Student: The target is SCO5314, an uncharacterized Streptomyces coelicolor protein: MHHTLIVARMAPGAAPDIAKVFAESDSGELPHLVGVNRRSLFEFGDGVYLHLIESDEDPAPTIGRLTGHPEFRQVSERLEPYVSAYDPATWRGPKDAMARCFYRWERTPAG

The starting design is a 94-residue minibinder: SGVSRQETADLLEDLIEALIAYNGGRFKELLKYIDEYANKAKNPDLKEALEEAYEWAELLVKDSEKGKKFNFMDFIYFFMFLGSLYDEFVIKAQ

Here is the predicted structure of the unmutated complex.
Amino acid sequence: MHHTLIVARMAPGAAPDIAKVFAESDSGELPHLVGVNRRSLFEFGDGVYLHLIESDEDPAPTIGRLTGHPEFRQVSERLEPYVSAYDPATWRGPKDAMARCFYRWERTPAG
Amino acid sequence: SGVSRQETADLLEDLIEALIAYNGGRFKELLKYIDEYANKAKNPDLKEALEEAYEWAELLVKDSEKGKKFNFMDFIYFFMFLGSLYDEFVIKAQ
Repeated sequence: MHHTLIVARMAPGAAPDIAKVFAESDSGELPHLVGVNRRSLFEFGDGVYLHLIESDEDPAPTIGRLTGHPEFRQVSERLEPYVSAYDPATWRGPKDAMARCFYRWERTPAG
Repeated sequence: SGVSRQETADLLEDLIEALIAYNGGRFKELLKYIDEYANKAKNPDLKEALEEAYEWAELLVKDSEKGKKFNFMDFIYFFMFLGSLYDEFVIKAQ
């Protein structure tokens, strides 16, 4: 199980708007094309956006191939007013939006 | 092979640096190198990856030329993609 955690800033009050964007896109083919098993969106504190993607493999290669896909373009366009750099004053690049997983534990199902 | 591991690394590093610097003019310069390397590549997976990187870079160049702010999520997704290409075609290819 691969975990991708994106950290950014979200517009005040945008949670329902962002949720609607993903609810509509996740009902289509995009989760199957990317191999997403679970998507979780969190709001924290003063407008922090946390986007957790759980997938069988690293989604980055497949996401890269979707730049021309109409549904993917629509998601990106609809998110534009709501999601931005976490801290514009200290932003040095996209690496500042990618959380590093430094520990994982997983319960093993009873056989 | 058509495009060496070192040539791939140099191009991807230049793309990543241009992305971090938010430098649309540099992306425009790099488009010709992406296209050249994609045409040269003998590895079909690398060729396809470079063609996809071209599409992303072209999107950012168009936004920059219009004075338009980059879509933040596209910016992050392109970074993720470039990182995955570096891992696959540079790190794992050793």

How does it sit?

Tutor: Its fourth helix lies against a largely hydrophobic surface that includes target Ile6, Ile63, Val83 and Trp91. Its third helix meets target Gly64, Arg65 and Thr67, while its first touches a target loop. All structures and binding outcomes here are computed predictions, not measurements.

Student: Take binder Ile76 to Trp with Met80 to Asn. Stronger binder, weaker, or no change?

Tutor: Predicted far weaker. Binder Ile76 rests against target Ile6, Trp91 and Ala97, and Met80 against target Ala60, Ile63 and Met98. The mutant has no reliable placement, so crowding by tryptophan and a poor match for polar asparagine are only guesses.

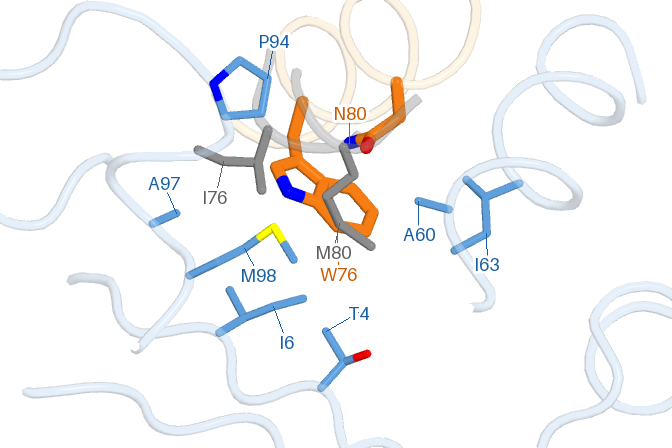
Ile76 to Trp and Met80 to Asn near target Ile6, Ile63 and Met98, with old side chains gray, new ones orange and target residues blue. Each close-up shows one of several predicted models, with close polar atoms joined by dashes; the text counts only contacts that most of the models share.

Student: Would Met73 to Phe, Phe79 to Trp and Phe81 to Tyr improve on the baseline, our best design so far?

Tutor: No, it's a lateral change in predicted binding. Position 73 extends from target Leu79 to Tyr49, Ser76 and Val83, position 79 adds target Lys95 and Met98, and 81 keeps its partners. Losses elsewhere, including binder Asp74's hydrogen bond, may offset the gains.

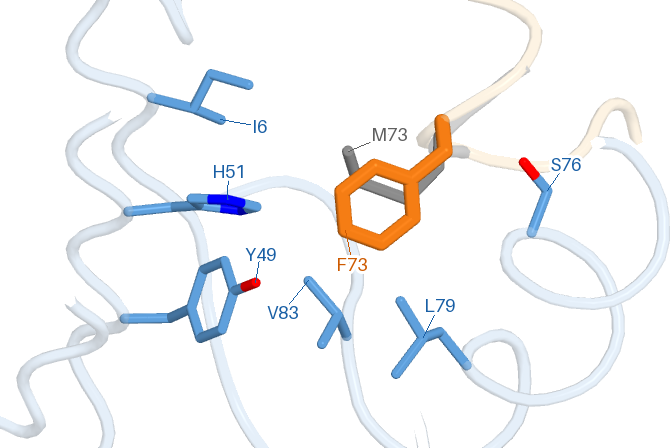
Met73 to Phe near target Tyr49, Leu79 and Val83.

Student: Is Phe72 to Ile with Phe75 to Trp worth pursuing?

Tutor: Not for binding, which is predicted about unchanged. Isoleucine loses target Ala8 but keeps Val83, Ser84, Ala85 and Trp91, and position 75 still meets target Trp91. Both stay hydrophobic, which may suffice.

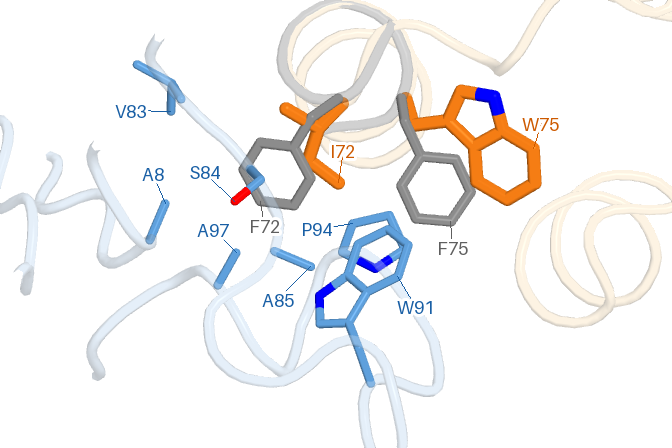
Phe72 to Ile and Phe75 to Trp near target Val83 and Trp91.

Student: How does binding shift, if at all, with Met73 to Phe, Phe81 to Asn and Ser84 to Ile?

Tutor: Sharply downward in the prediction, with no dependable pose. Binder Phe81 originally covers target Pro61 and Gly64, and binder Ser84 touches the same proline. Since Phe73 appears in an earlier neutral mutant, suspicion falls on the lost ring at 81 or added bulk at 84.

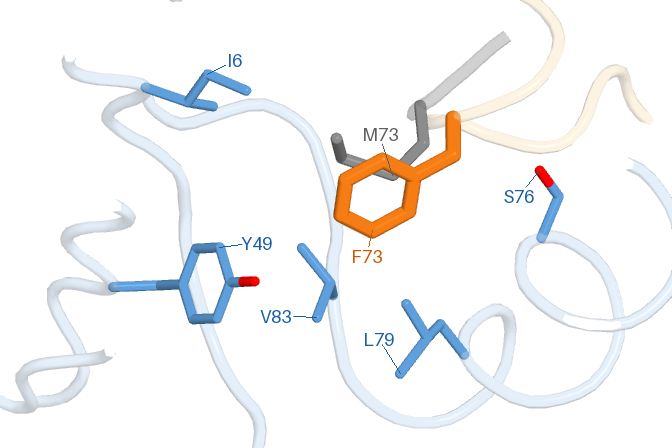
Met73 to Phe near target Tyr49, Ser76 and Leu79.

Student: How would you sort Phe72 to Trp with Asp74 to Leu: stronger, weaker, or unchanged?

Tutor: Far weaker, as modelled, and its placement is uncertain. Leucine cannot reproduce Asp74's salt bridge to target Arg73 or hydrogen bond to target Ser76, and tryptophan may overfill the space beside target Val83. Either could be responsible.

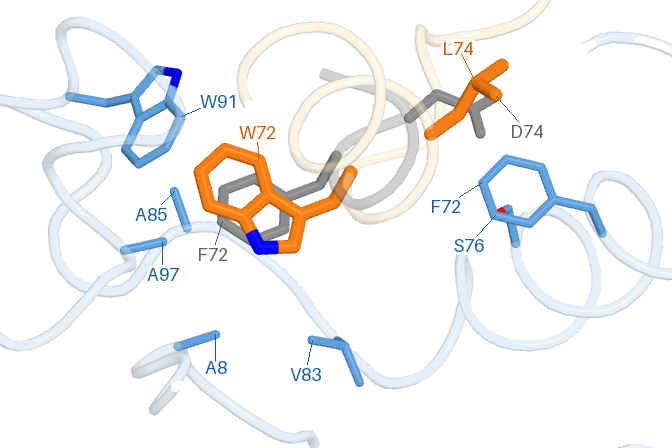
Phe72 to Trp and Asp74 to Leu near target Ser76, Val83 and Trp91.

Student: Would trading the baseline for the Leu19 to Trp mutant help?

Tutor: No, the prediction is a sideways move. Leucine has no stable target contact, and tryptophan only grazes target Pro94. New contacts elsewhere bring no clear benefit, so the start remains our baseline.

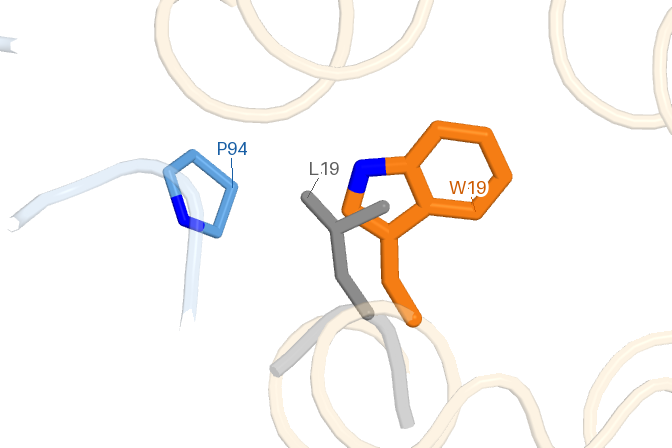
Leu19 to Trp near target Pro94.

Student: Is Glu52 to Tyr with Asp63 to Arg worth following up?

Tutor: Yes, it is predicted to bind far better and becomes the baseline. Binder Asp63 has no regular partner, whereas arginine, longer and positive, forms a salt bridge with target Glu80. Tyr52 lies against target Arg65, as the glutamate does, and binder Glu48 gains a salt bridge to that arginine. Better charge pairing plausibly helps, though neither swap is tested alone.

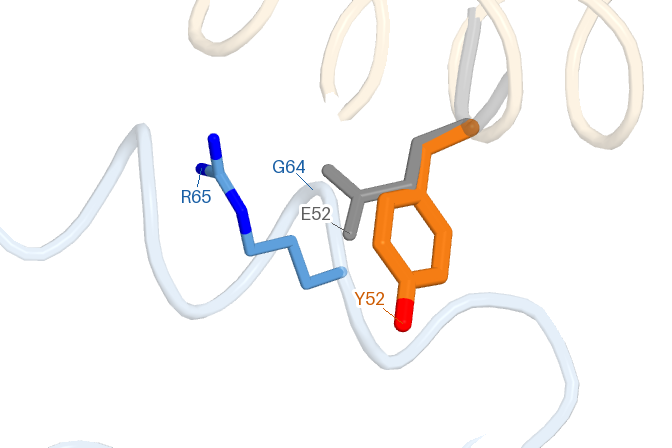
Glu52 to Tyr near target Gly64 and Arg65.

Student: Does binding shift with Tyr52 to Asn, Leu59 to Thr and Met80 to Tyr?

Tutor: Predicted binding drops steeply. Yet Thr59 hydrogen-bonds to target Thr67, which leucine only brushes, and Tyr80 keeps methionine's partners while adding hydrogen bonds to target Thr4 and Asp58. Asn52 still touches target Arg65, though without a broad ring. The contacts don't readily explain the drop.

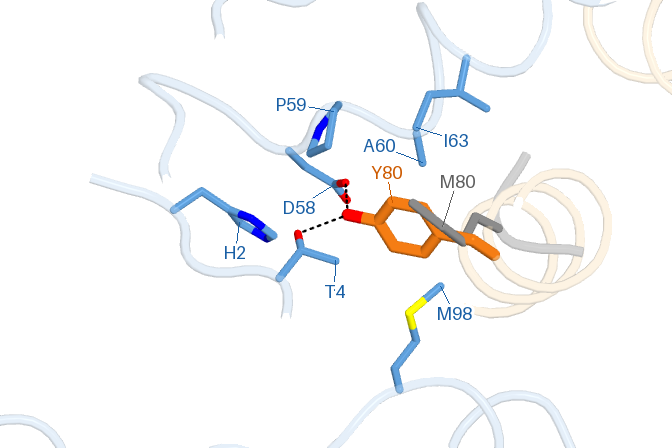
Met80 to Tyr near target Thr4, Asp58 and Met98.

Student: Which bin takes Phe72 to Tyr, Asp74 to Tyr and Ile76 to Phe: stronger, weaker, or no change?

Tutor: Far weaker, by prediction. Tyr72 gains a hydrogen bond to target Trp91 but loses target Ala8 and Ala97. Tyr74 gives up aspartate's salt bridge and hydrogen bond, and Phe76 trades target Ala97 for Met98. The binder shifts, perhaps to fit the extra bulk, and its Glu48 and Tyr52 leave target Arg65.

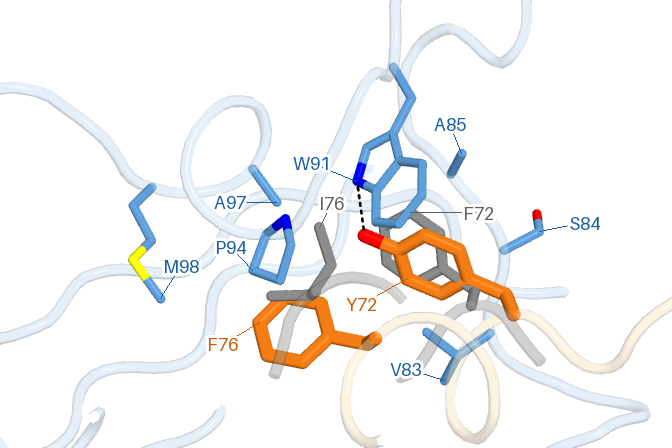
Phe72 to Tyr and Ile76 to Phe near target Trp91, Ala97 and Met98.

Student: Would adopting Ile20 to Ser improve our binder?

Tutor: Yes, a slight predicted improvement, and it carries forward. Isoleucine presses on target Gly93 and Pro94, while serine merely skims them and target Arg92. Bulk seems unnecessary here, although the contacts don't explain a gain.

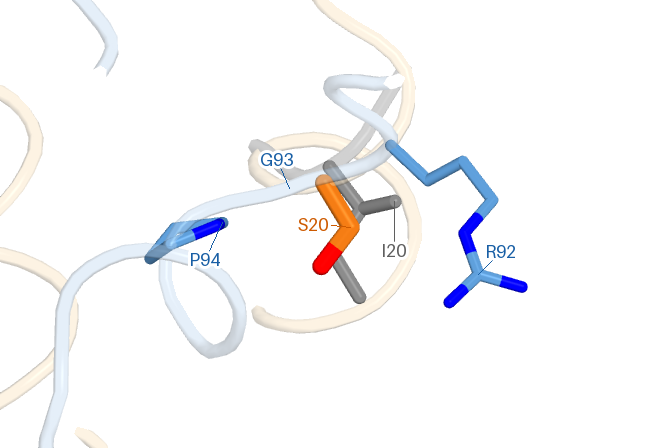
Ile20 to Ser near target Arg92, Gly93 and Pro94.

Student: Is the mutant with Tyr22 to Glu, Phe75 to Met and Phe79 to Tyr worth pursuing?

Tutor: Yes, it is expected to bind better, and all three swaps join the baseline. Position 22 has no lasting target contact either way. Met75 touches target Trp91 and Pro94 more lightly than phenylalanine, and Tyr79 keeps a ring against target Pro94, Lys95 and Met98. With no new contact, the cause is unclear.

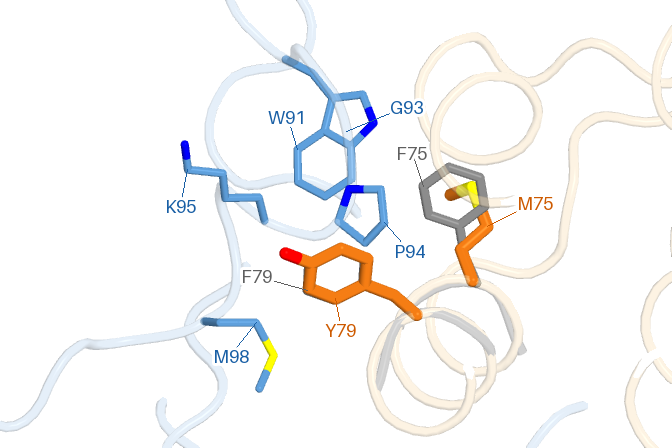
Phe79 to Tyr and Phe75 to Met near target Trp91, Pro94 and Met98.

Student: Which way, if any, does binding move with Leu19 to Asp, Trp56 to Gln and Tyr77 to Ile?

Tutor: Far downward, as computed. Binder Trp56 covers target Gly64, Thr67 and Phe72 and hydrogen-bonds to the glycine's backbone; glutamine offers only a hydrogen bond to target Thr67. Asp19 leaves target Pro94, while Ile77 retains target Ile63 and Phe72. Lost aromatic surface may matter, as may the loss of binder Asp74's salt bridge.

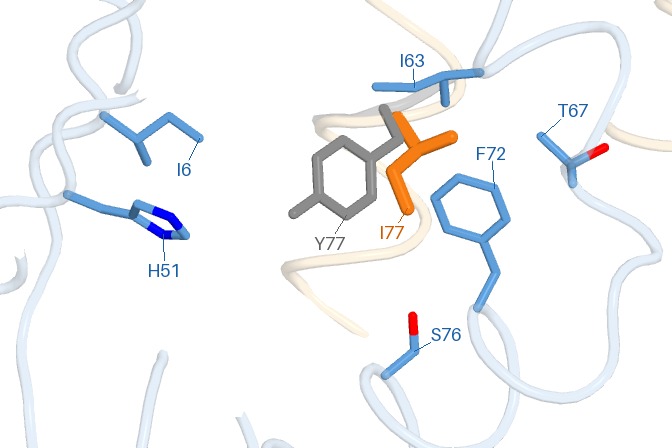
Tyr77 to Ile near target Ile63 and Phe72.

Student: Sort Leu60 to Phe for me: stronger, weaker, or the same?

Tutor: Slightly stronger in the prediction, so it is kept. Neither side chain holds a target contact, so any effect is presumably indirect, perhaps through packing within the binder.

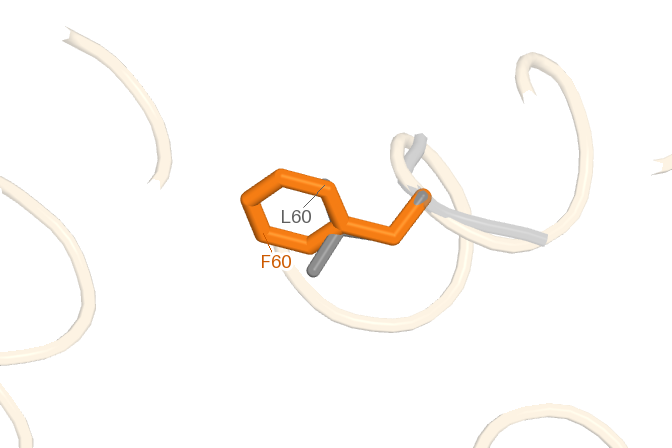
Leu60 to Phe, with no target residue close enough to draw.

Student: Would Tyr77 to Leu with Phe81 to Trp improve on that baseline?

Tutor: No, a predicted setback. Position 77 still meets target Ile63 and Phe72, and 81 still meets target Pro61 and Gly64. Unchanged partners leave this unexplained, though the new shapes may fit less snugly.

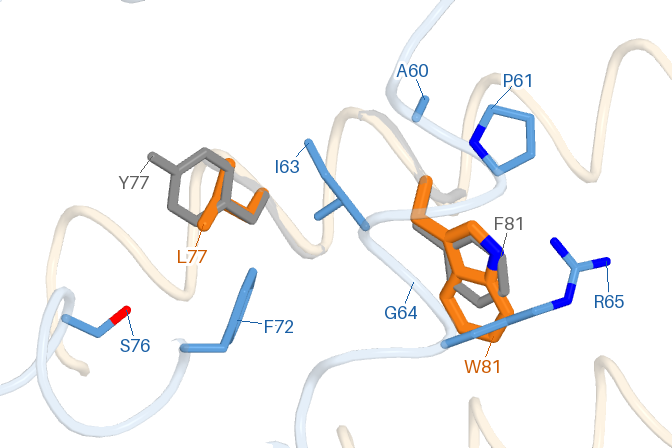
Tyr77 to Leu and Phe81 to Trp near target Pro61, Ile63, Gly64 and Phe72.

Student: Which design is best overall?

Tutor: The one carrying Ser20, Glu22, Tyr52, Phe60, Arg63, Met75 and Tyr79. It has a confidently modelled interface and is predicted to bind far better than the start: SGVSRQETADLLEDLIEALSAENGGRFKELLKYIDEYANKAKNPDLKEALEYAYEWAELFVKRSEKGKKFNFMDMIYFYMFLGSLYDEFVIKAQ

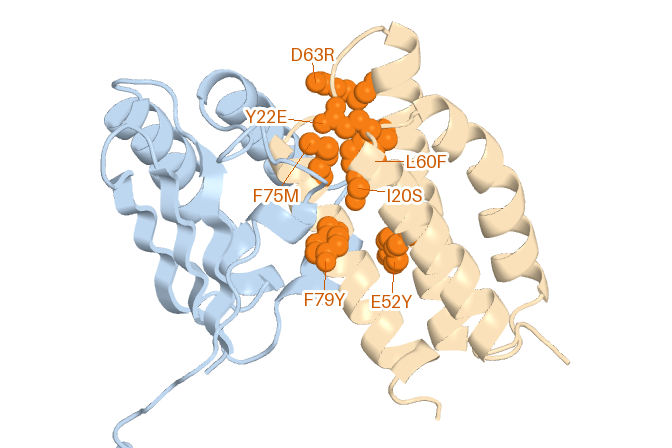
The final complex, with the target pale blue, the binder pale orange and side chains that differ from the start as orange spheres.

Student: What does this target want from a binder?

Tutor: The predictions favor a hydrophobic fourth-helix face of binder Phe72, Ile76, Tyr77, Met80 and Phe81, with an aromatic ring at 79 and Trp56 alongside. Around it they favor complementary charges: binder Glu48, Arg63 and Asp74 opposite target Arg65, Glu80 and Arg73 respectively. Binder Tyr52 accompanies Arg63 in the largest gain, and small serine is slightly preferred at 20.

They disfavor mutants with aromatics at binder position 76, asparagine or tyrosine at 80, larger rings at 72, aliphatic side chains at 77, or replacements for Trp56 or Asp74. Those swaps all come in combinations, so each individual warning is an inference.